# Fitting an antibody to a charged helix and its neighbouring strand

The site on this bacterial UPF0033 domain-containing protein posed a mixed chemical problem. A helix carried arginines and aspartates close together, while the strand beside it was largely nonpolar. Covering such a surface means displacing water from both charged and oily groups. The binder was an antibody Fv. Every structure and outcome described here was a model's prediction, not an experimental result.

Target sequence: MDLRGEECPYTFLKARLALEPLPPGARLRVVVDNDTSARDVPRSLAGAGHRVLAIEPGEAGVHVIVVERGGP

Starting design: VH: EVQLQESGPGLVKPGGSLSLSCAASGFTYSLQLESWVRQTPERGLEWVAYIRISFGKSYAPSTVKGRFTVSRDNAKNTLYLQMNSLTSEDTAVYYCAADTSPTHDSLEYWGQGTLVTVSS VL: DIQMTQSPASLSASVGDRVTITCRASENINNYLAWYQQKPGKSPKLLVYNADNLEEGVPSRFSGSGSGTDFSLTISSLQPEDFATYYCQHDDEKSLTFGSGTKLEIK

Structure prediction before any mutation:
């Protein structure tokens, strides 16, 4: 899921909405292009009950958040 | 098991320089954040540098005013702190600390601390 | 930058007491706050992250609360091993600011 150009809270909301139809245990890769989202989105997704597995570096300023869909 | 080991204690004269190192081992996951935190009985805990490893960015507070530079050797999992233009106010125990969690920036792991003394 | 005001600076209490330590941020920091315990001669130990999440292995008598600017750490029934200095810490994109500490002493 490519969220480059998005800013919080829309980055988090779009990521959460994309996770909702997925079965528990399914993984989503969320691409963001700013440090604020790379710091804030993982915390917000964890607070919503999902499991953040990693934040992987991309090219300069790009981050890939790897998240696992939590239970209902 | 996770271990952080700082370099041994240092004694330096005012105006001098000192480099600290911190070797990290035993991590199952990649380190997300590392920090240098110093402490005196009078001032308590004070962060003096940190690096967000996956972001490739480092930060330092105004209190060290560019005198301290943090760097990392990723192949060795070793964190360094270069301290320049030292004064007696820099005398403290220096801790290396680390975080592996993507969901907080709190310091989960701490070294034992190393004493830096700046004295004539 | 953001200032963290921690109170009280020191506190005397008895085993079994309920104690509460507070931390106030100079501006809204959401839930980006941690609590640490430090015993004399030892390294700090993380107790609570993101204001109210207990670190693994920390006894359930510890709890954190608050959001925005006002935060607290509560020990529901004080044990002998809980006599230590406690620090709050705000994390920000550019800083890791500690409070001044609260020394908890035996009465």
């Amino acid at each position: 899921m490519d969220l480059r150009g998005e800013e919080c809270p829309y980055t988090f909301l779009k990521a959460r909405l994309a996770l909702e139809p997925l079965p528990p245990g399914a993984r989503l890769r969320v691409v963001v292009d700013n440090d604020t989202s790379a710091r804030d989105v993982p915390r917000s997704l964890a607070g919503a009950g999902h499991r953040v597995l990693a934040i992987e570096p991309g090219e300069a300023g790009v981050h890939v958040i790897v998240v696992e869909r939590g239970g209902p | 098991e996770v271990q952080l080991q700082e370099s041994g204690p240092g004694l330096v004269k005012p105006g001098g320089s000192l480099s600290l190192s911190c070797a990290a081992s035993g991590f199952t996951y990649s380190l997300q954040l590392e920090s240098w935190v110093r402490q005196t009985p009078e001032r308590g805990l004070e962060w003096v540098a940190y690096i967000r490893i996956s972001f490739g960015k480092s930060y330092a507070p105004s209190t060290v005013k560019g005198r301290f530079t943090v760097s990392r050797d990723n192949a060795k999992n070793t964190l360094y702190l270069q301290m320049n233009s030292l004064t007696s106010e820099d005398t403290a125990v220096y801790y290396c600390a680390a975080d592996t969690s993507p969901t907080h920036d709190s310091l989960e792991y701490w070294g034992q601390g190393t004493l830096v003394t700046v004295s004539s | 930058d953001i200032q963290m005001t921690q109170s009280p600076a020191s506190l005397s209490a008895s085993v079994g007491d309920r104690v509460t330590i507070t931390c106030r941020a100079s501006e809204n920091i959401n839930n980006y706050l941690a609590w640490y315990q430090q015993k004399p001669g030892k390294s700090p130990k993380l107790l609570v992250y993101n204001a109210d999440n207990l670190e693994e292995g920390v006894p359930s008598r510890f709890s954190g609360s608050g959001s925005g600017t006002d935060f607290s750490l509560t020990i529901s029934s004080l044990q002998p091993e809980d006599f230590a200095t406690y620090y709050c810490q705000h994390d920000d994109e550019k800083s890791l600011t500690f409070g001044s500490g609260t020394k908890l002493e035996i009465k």

Binder residues are marked heavy or light, and all others belong to the target. Numbering runs sequentially along each chain, not by an antibody scheme. Each step applied one or more swaps to the template, the best design at that point.

## Step 1

With heavy R52→Y and K57→R, the binder was predicted to hold the target less firmly. Heavy R52 had rested against the like-charged R39, and heavy K57 had formed a salt bridge with D35. The variant could not be placed reliably, so its contacts offered no explanation. The starting design remained the template.

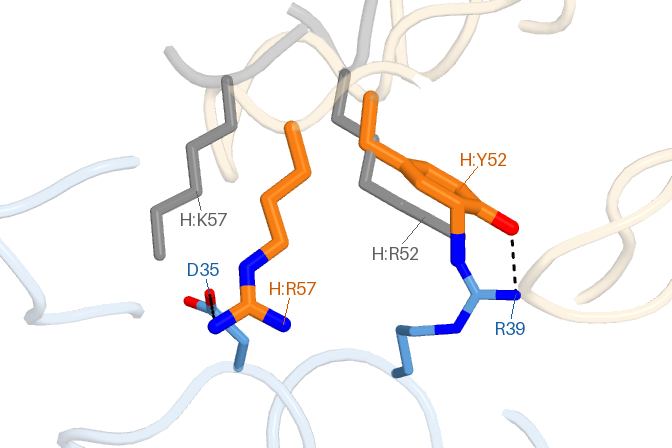
Heavy R52→Y and K57→R near target D35 and R39, with old side chains gray, new ones orange and target residues blue. Dashes in these pictures mark polar contacts in a single prediction; some don't hold up in repeat predictions, and the text doesn't count them.

## Step 2

Heavy T103→V with light K94→W was predicted to favor complex formation strongly. Valine kept the threonine's contacts with A46 and V52 and added P42, putting a methyl in place of a hydroxyl at a nonpolar patch. Light K94 had lacked a steady partner, whereas tryptophan lay against D35, T36 and R39. Two like-charge pairings also disappeared, heavy R52 with R39 and light E93 with D35, as did the contact of light Y32 with R39. Extra burial plausibly helped, though neither swap was tested alone. Both entered the template.

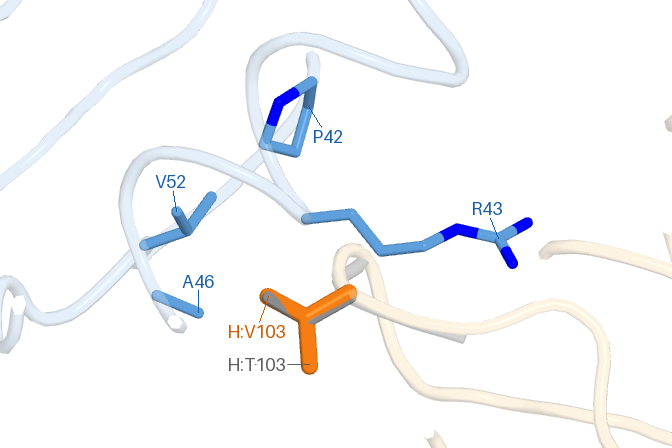
Heavy T103→V beside target P42, R43, A46 and V52.

## Step 3

The binder was altered by light D92→S, and its predicted grip stayed about as it was. Aspartate and serine each only grazed R39, suggesting that this charge contributed little here. The swap was not kept.

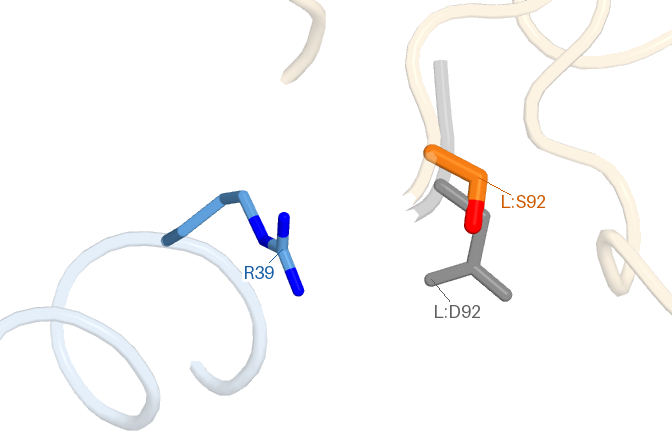
Light D92→S beside target R39.

## Step 4

Relative to the template, heavy F55→S made the modelled interaction weaker. The ring had nestled against D35, A38 and H63, while serine made no lasting contact. Heavy K57 gained packing against D35, apparently too little to replace the ring's broad surface. Phenylalanine stayed.

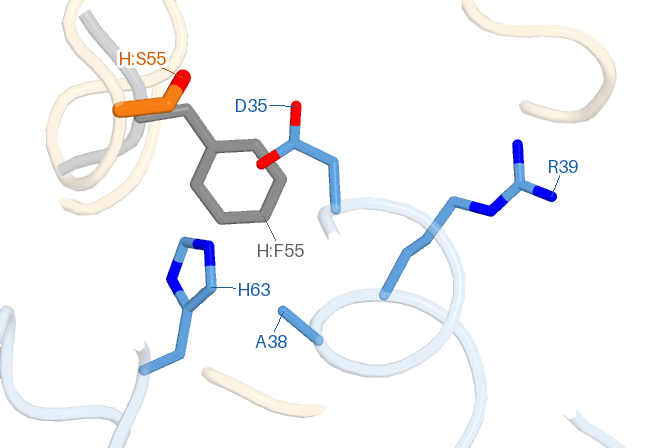
Heavy F55→S with target D35, A38, R39 and H63.

## Step 5

Light Y32→S placed the design far below the template in predicted binding. Tyrosine had hydrogen-bonded to D40 and leaned on both D40 and R43. No dependable pose emerged for the variant, but serine's hydroxyl presumably lacked the reach and surface that the ring supplied. Tyrosine was retained.

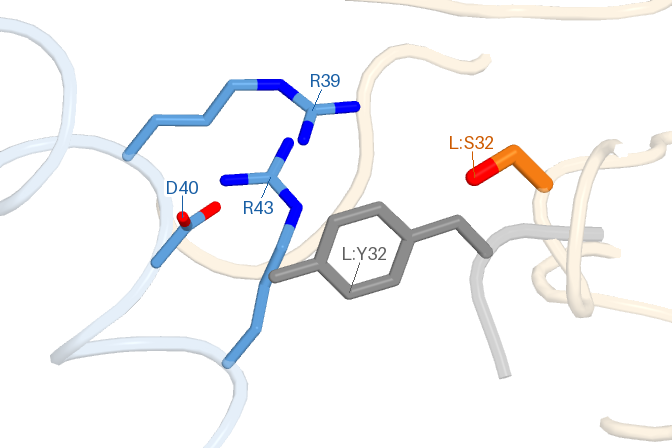
Light Y32→S with target R39, D40 and R43.

## Step 6

With heavy R52→T and light Y32→R, D91→S and D92→N, the binder was predicted to hold the target far less firmly. Light R32 formed a salt bridge with D40 but brought positive charge close to R39 and R43. Light S91 traded a salt bridge with R43 for a backbone hydrogen bond to R39. Heavy T52 lost a marginal touch on R39, while light N92 kept one.

Elsewhere, heavy D105 gained a salt bridge with R39 and light W94 left T36. Repulsion and lost aromatic packing may have outweighed the new bonds. All four swaps were dropped.

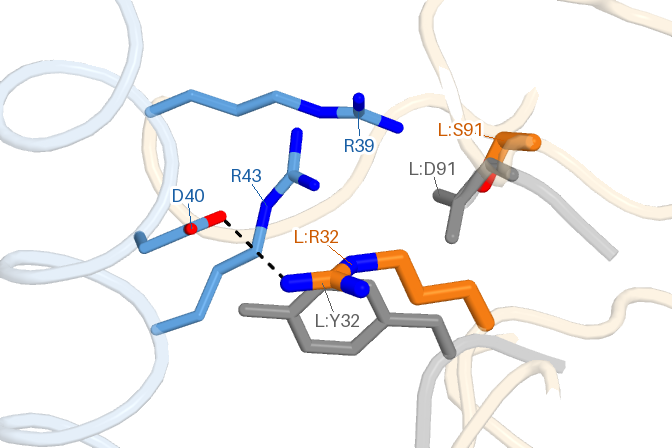
Light Y32→R and D91→S near target R39, D40 and R43.

## Step 7

Heavy P102→L was predicted to favor complex formation. Proline had touched V52 and I55, whereas leucine covered the whole stretch of V52, L53, A54 and I55. Its longer, branched side chain probably fitted this nonpolar strand better, though freeing the loop from proline's ring may also have mattered. Leucine joined the template.

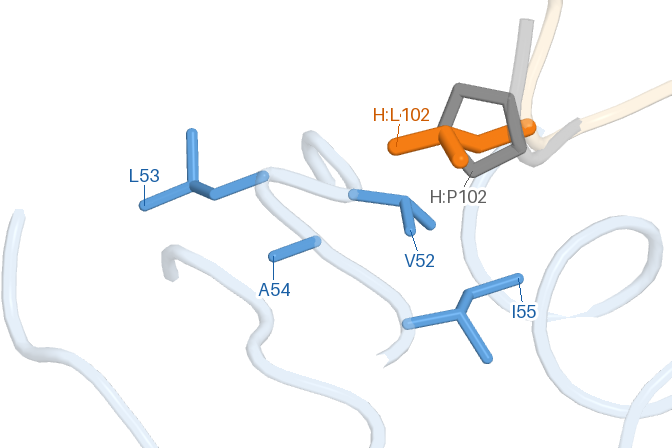
Heavy P102→L along target V52, L53, A54 and I55.

## Step 8

The binder was altered by heavy L102→N and D105→G and light N50→V and D91→S. Its predicted grip loosened greatly, and no reliable pose was found. Heavy L102 had covered the strand, heavy D105 and light D91 had both paired with R43, and light N50 had merely brushed that arginine. Removing two acids while making a nonpolar contact polar was a plausible cause. The template stood.

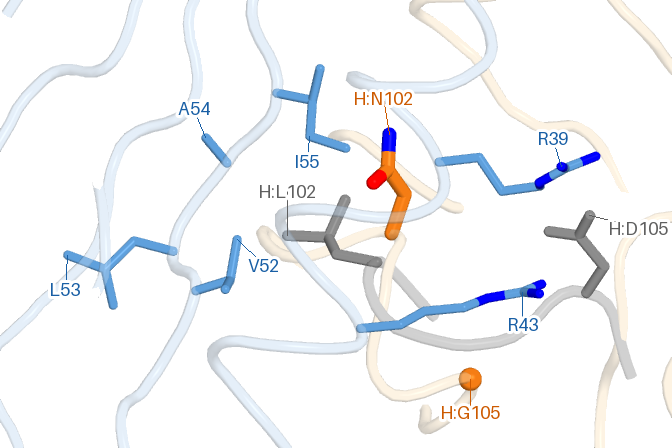
Heavy L102→N and D105→G with target R39, R43 and V52 through I55.

## Step 9

Relative to the template, heavy R52→K and D99→S with light D92→S and E93→T made the modelled interaction stronger. Light D92 had by now formed a salt bridge with R39, which light E93 only skimmed. Their replacements each made a backbone hydrogen bond to R39, and light D91 added one to R43. Neither new heavy residue contacted the target steadily. Light Y32 lost its hydrogen bond to D40, and light W94 its contact with T36.

The less acidic loop may have settled more closely around the arginines, but no single swap could be credited. All four were carried forward.

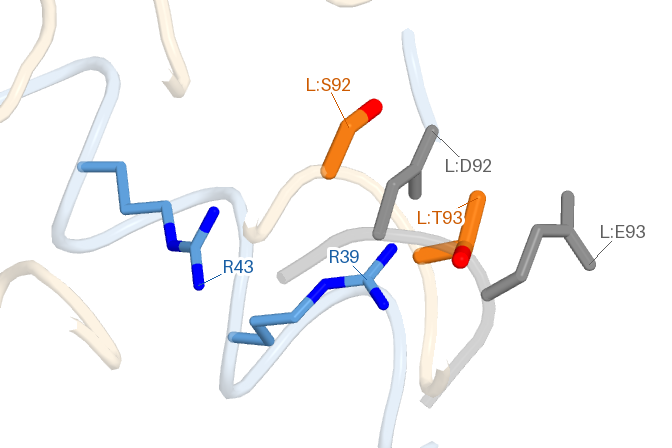
Light D92→S and E93→T near target R39 and R43.

## Step 10

Heavy L102→V and D105→G with light Y32→W and S95→R put predicted binding far below the template's. The variant had no trustworthy pose. The swaps shortened the side chain on the strand, removed a salt bridge to R43, enlarged the ring against R43 and added positive charge at a position without steady contact. Any of these could have contributed, and none was kept.

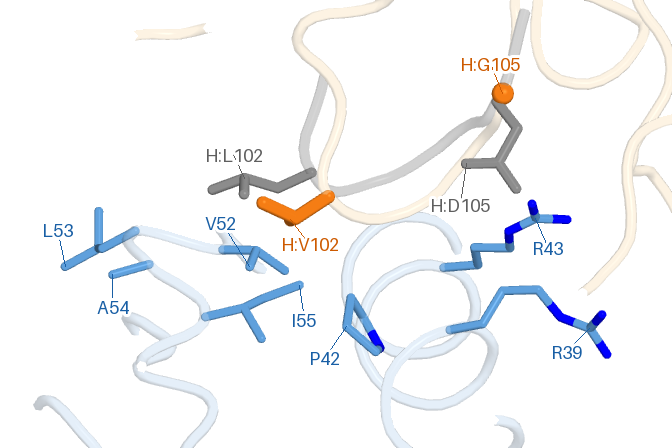
Heavy L102→V and D105→G, laid onto the earlier design's pose, with target R39, P42, R43 and V52 through I55.

## Step 11

With light D52→N, the binder was predicted to hold the target about as firmly. Neither the acid nor the amide had a steady target partner, which fitted the lack of effect. The template was unchanged.

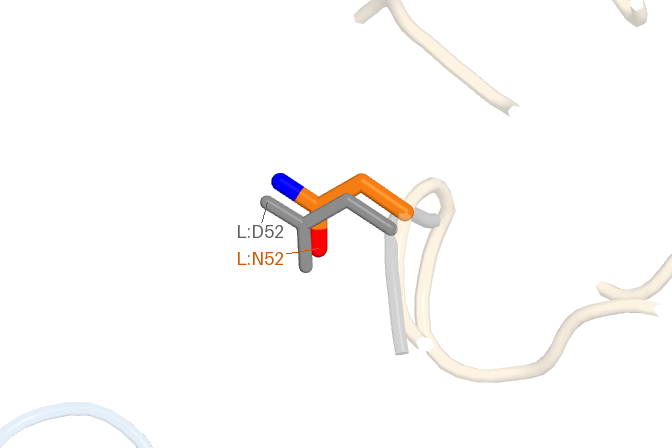
Light D52→N, with no target residue close enough to draw.

## Step 12

Heavy S54→A and L102→P with light T93→E and W94→K were predicted to disfavor complex formation strongly. Three of these restored starting residues. Proline lost L53, glutamate lost the backbone hydrogen bond to R39, and lysine only grazed R39 where tryptophan had covered it and D35. Heavy K57 also stopped packing against D35.

Heavy A54 brushed I55, P57 and H63, and R39 gained hydrogen bonds from heavy Y50 and Y59 and contact with heavy F55. These additions apparently could not compensate, and the set was discarded.

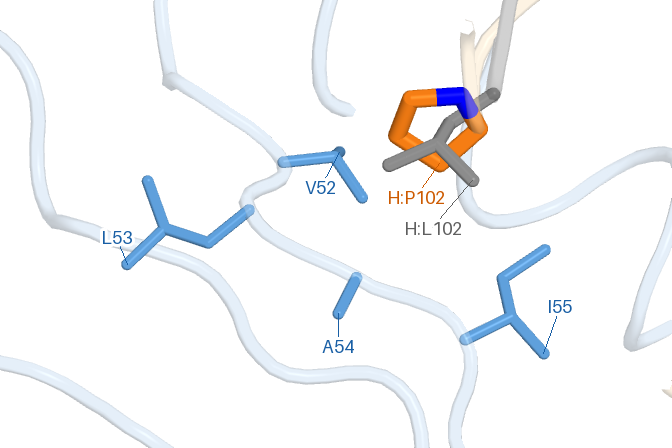
Heavy L102→P along target V52, L53, A54 and I55.

## Step 13

The binder was altered by light I29→V, leaving its expected grip much as it was. The swap trimmed one carbon from a side chain that made no steady target contact before or after. Isoleucine stayed.

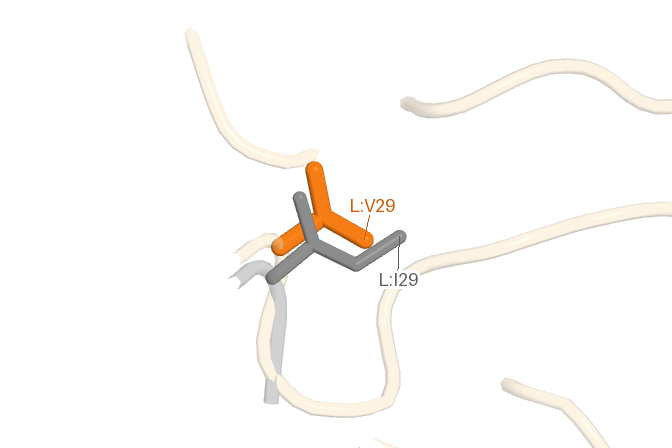
Light I29→V, with no target residue within drawing range.

## Step 14

Relative to the template, heavy E34→M made the modelled interaction neither clearly stronger nor weaker. Neither residue engaged the target, probably explaining why the lost charge mattered so little. The swap was not adopted.

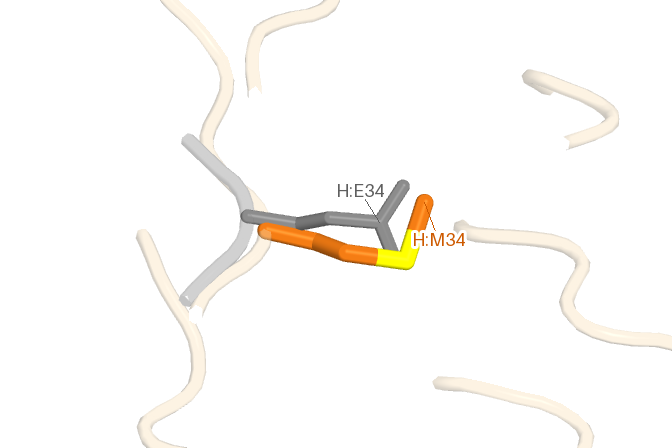
Heavy E34→M, with no target residue near enough to show.

## Step 15

Heavy F55→S, L102→F and V103→I with light T93→F placed the design far below the template in predicted binding. No credible pose remained. The serine swap had already been unfavorable alone. The others added bulk at the strand, at the patch of P42, A46 and V52, and beside R39, so crowding was possible but unproven. The template was retained.

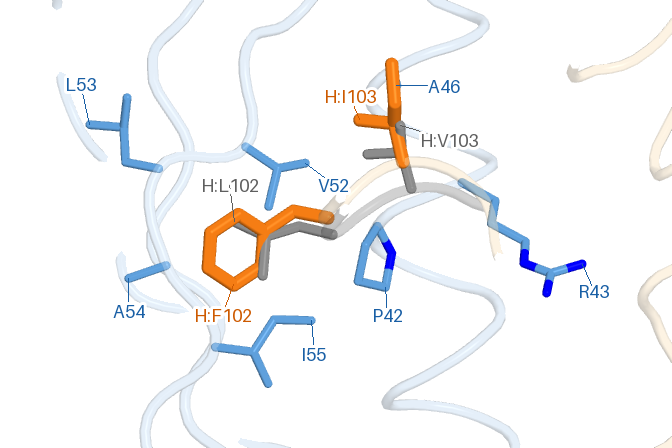
Heavy L102→F and V103→I, laid onto the earlier design's pose, with target P42, R43, A46 and V52 through I55.

## Step 16

With heavy K57→N, Y59→A and L102→F and light D91→E, the binder was predicted to hold the target far less firmly. Its placement was uncertain. Asparagine could not preserve the lysine's salt bridge with D35, a residue heavy Y59 had scarcely reached. Phenylalanine may have fitted the strand poorly, and the longer acid may have upset the pairing with R43. None was carried forward.

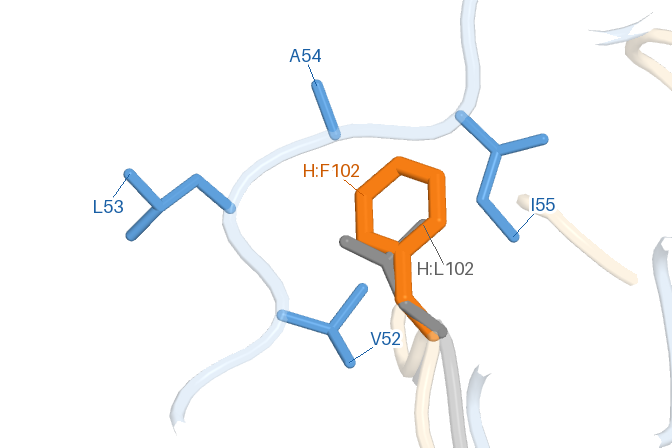
Heavy L102→F, laid onto the earlier design's pose, along target V52 through I55.

## Step 17

Heavy D105→S with light T93→G was predicted to disfavor complex formation strongly, and no convincing pose emerged. Serine removed a charge that had paired with R43. Glycine can still make backbone hydrogen bonds, but its flexibility may have unsettled the loop at R39. The two effects could not be separated, and both swaps were dropped.

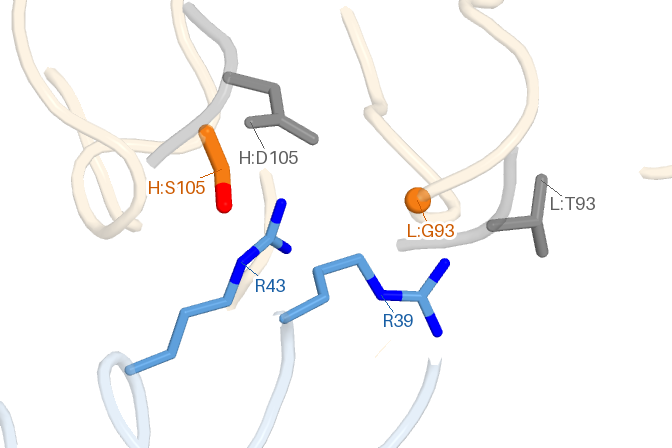
Heavy D105→S and light T93→G, laid onto the earlier design's pose, near target R39 and R43.

## What this target wants

The best design was the template from step 9, carrying heavy R52→K, D99→S, P102→L and T103→V and light D92→S, E93→T and K94→W. Its predicted binding was far better than the start's, with moderate confidence in the modelled interface.

Final design: VH: EVQLQESGPGLVKPGGSLSLSCAASGFTYSLQLESWVRQTPERGLEWVAYIKISFGKSYAPSTVKGRFTVSRDNAKNTLYLQMNSLTSEDTAVYYCAASTSLVHDSLEYWGQGTLVTVSS VL: DIQMTQSPASLSASVGDRVTITCRASENINNYLAWYQQKPGKSPKLLVYNADNLEEGVPSRFSGSGSGTDFSLTISSLQPEDFATYYCQHDSTWSLTFGSGTKLEIK

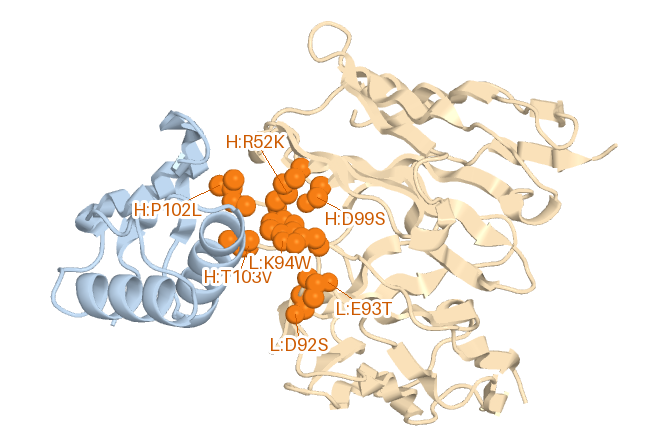
The whole final complex, with the target pale blue, the binder pale orange and side chains that differ from the start as orange spheres.

On the nonpolar side, the predictions favored medium-sized aliphatic residues: heavy L102 along V52 through I55, and heavy V103 against P42, A46 and V52. Around the helix they favored aromatic rings, with heavy F55 on D35, A38 and nearby H63, light Y32 on R43, and light W94 on D35 and R39. Single swaps supported heavy L102, heavy F55 and light Y32, while the other preferences rested on combined changes.

The favored charges had specific partners, heavy K57 facing D35 and both heavy D105 and light D91 facing R43. Small neutral residues, light S92 and T93, met R39 through backbone hydrogen bonds. The predictions argued against shrinking heavy F55 or light Y32 to serine and, less directly, against stripping the acids from R43, adding positive charge beside the target's arginines or putting bulkier residues on the nonpolar patch.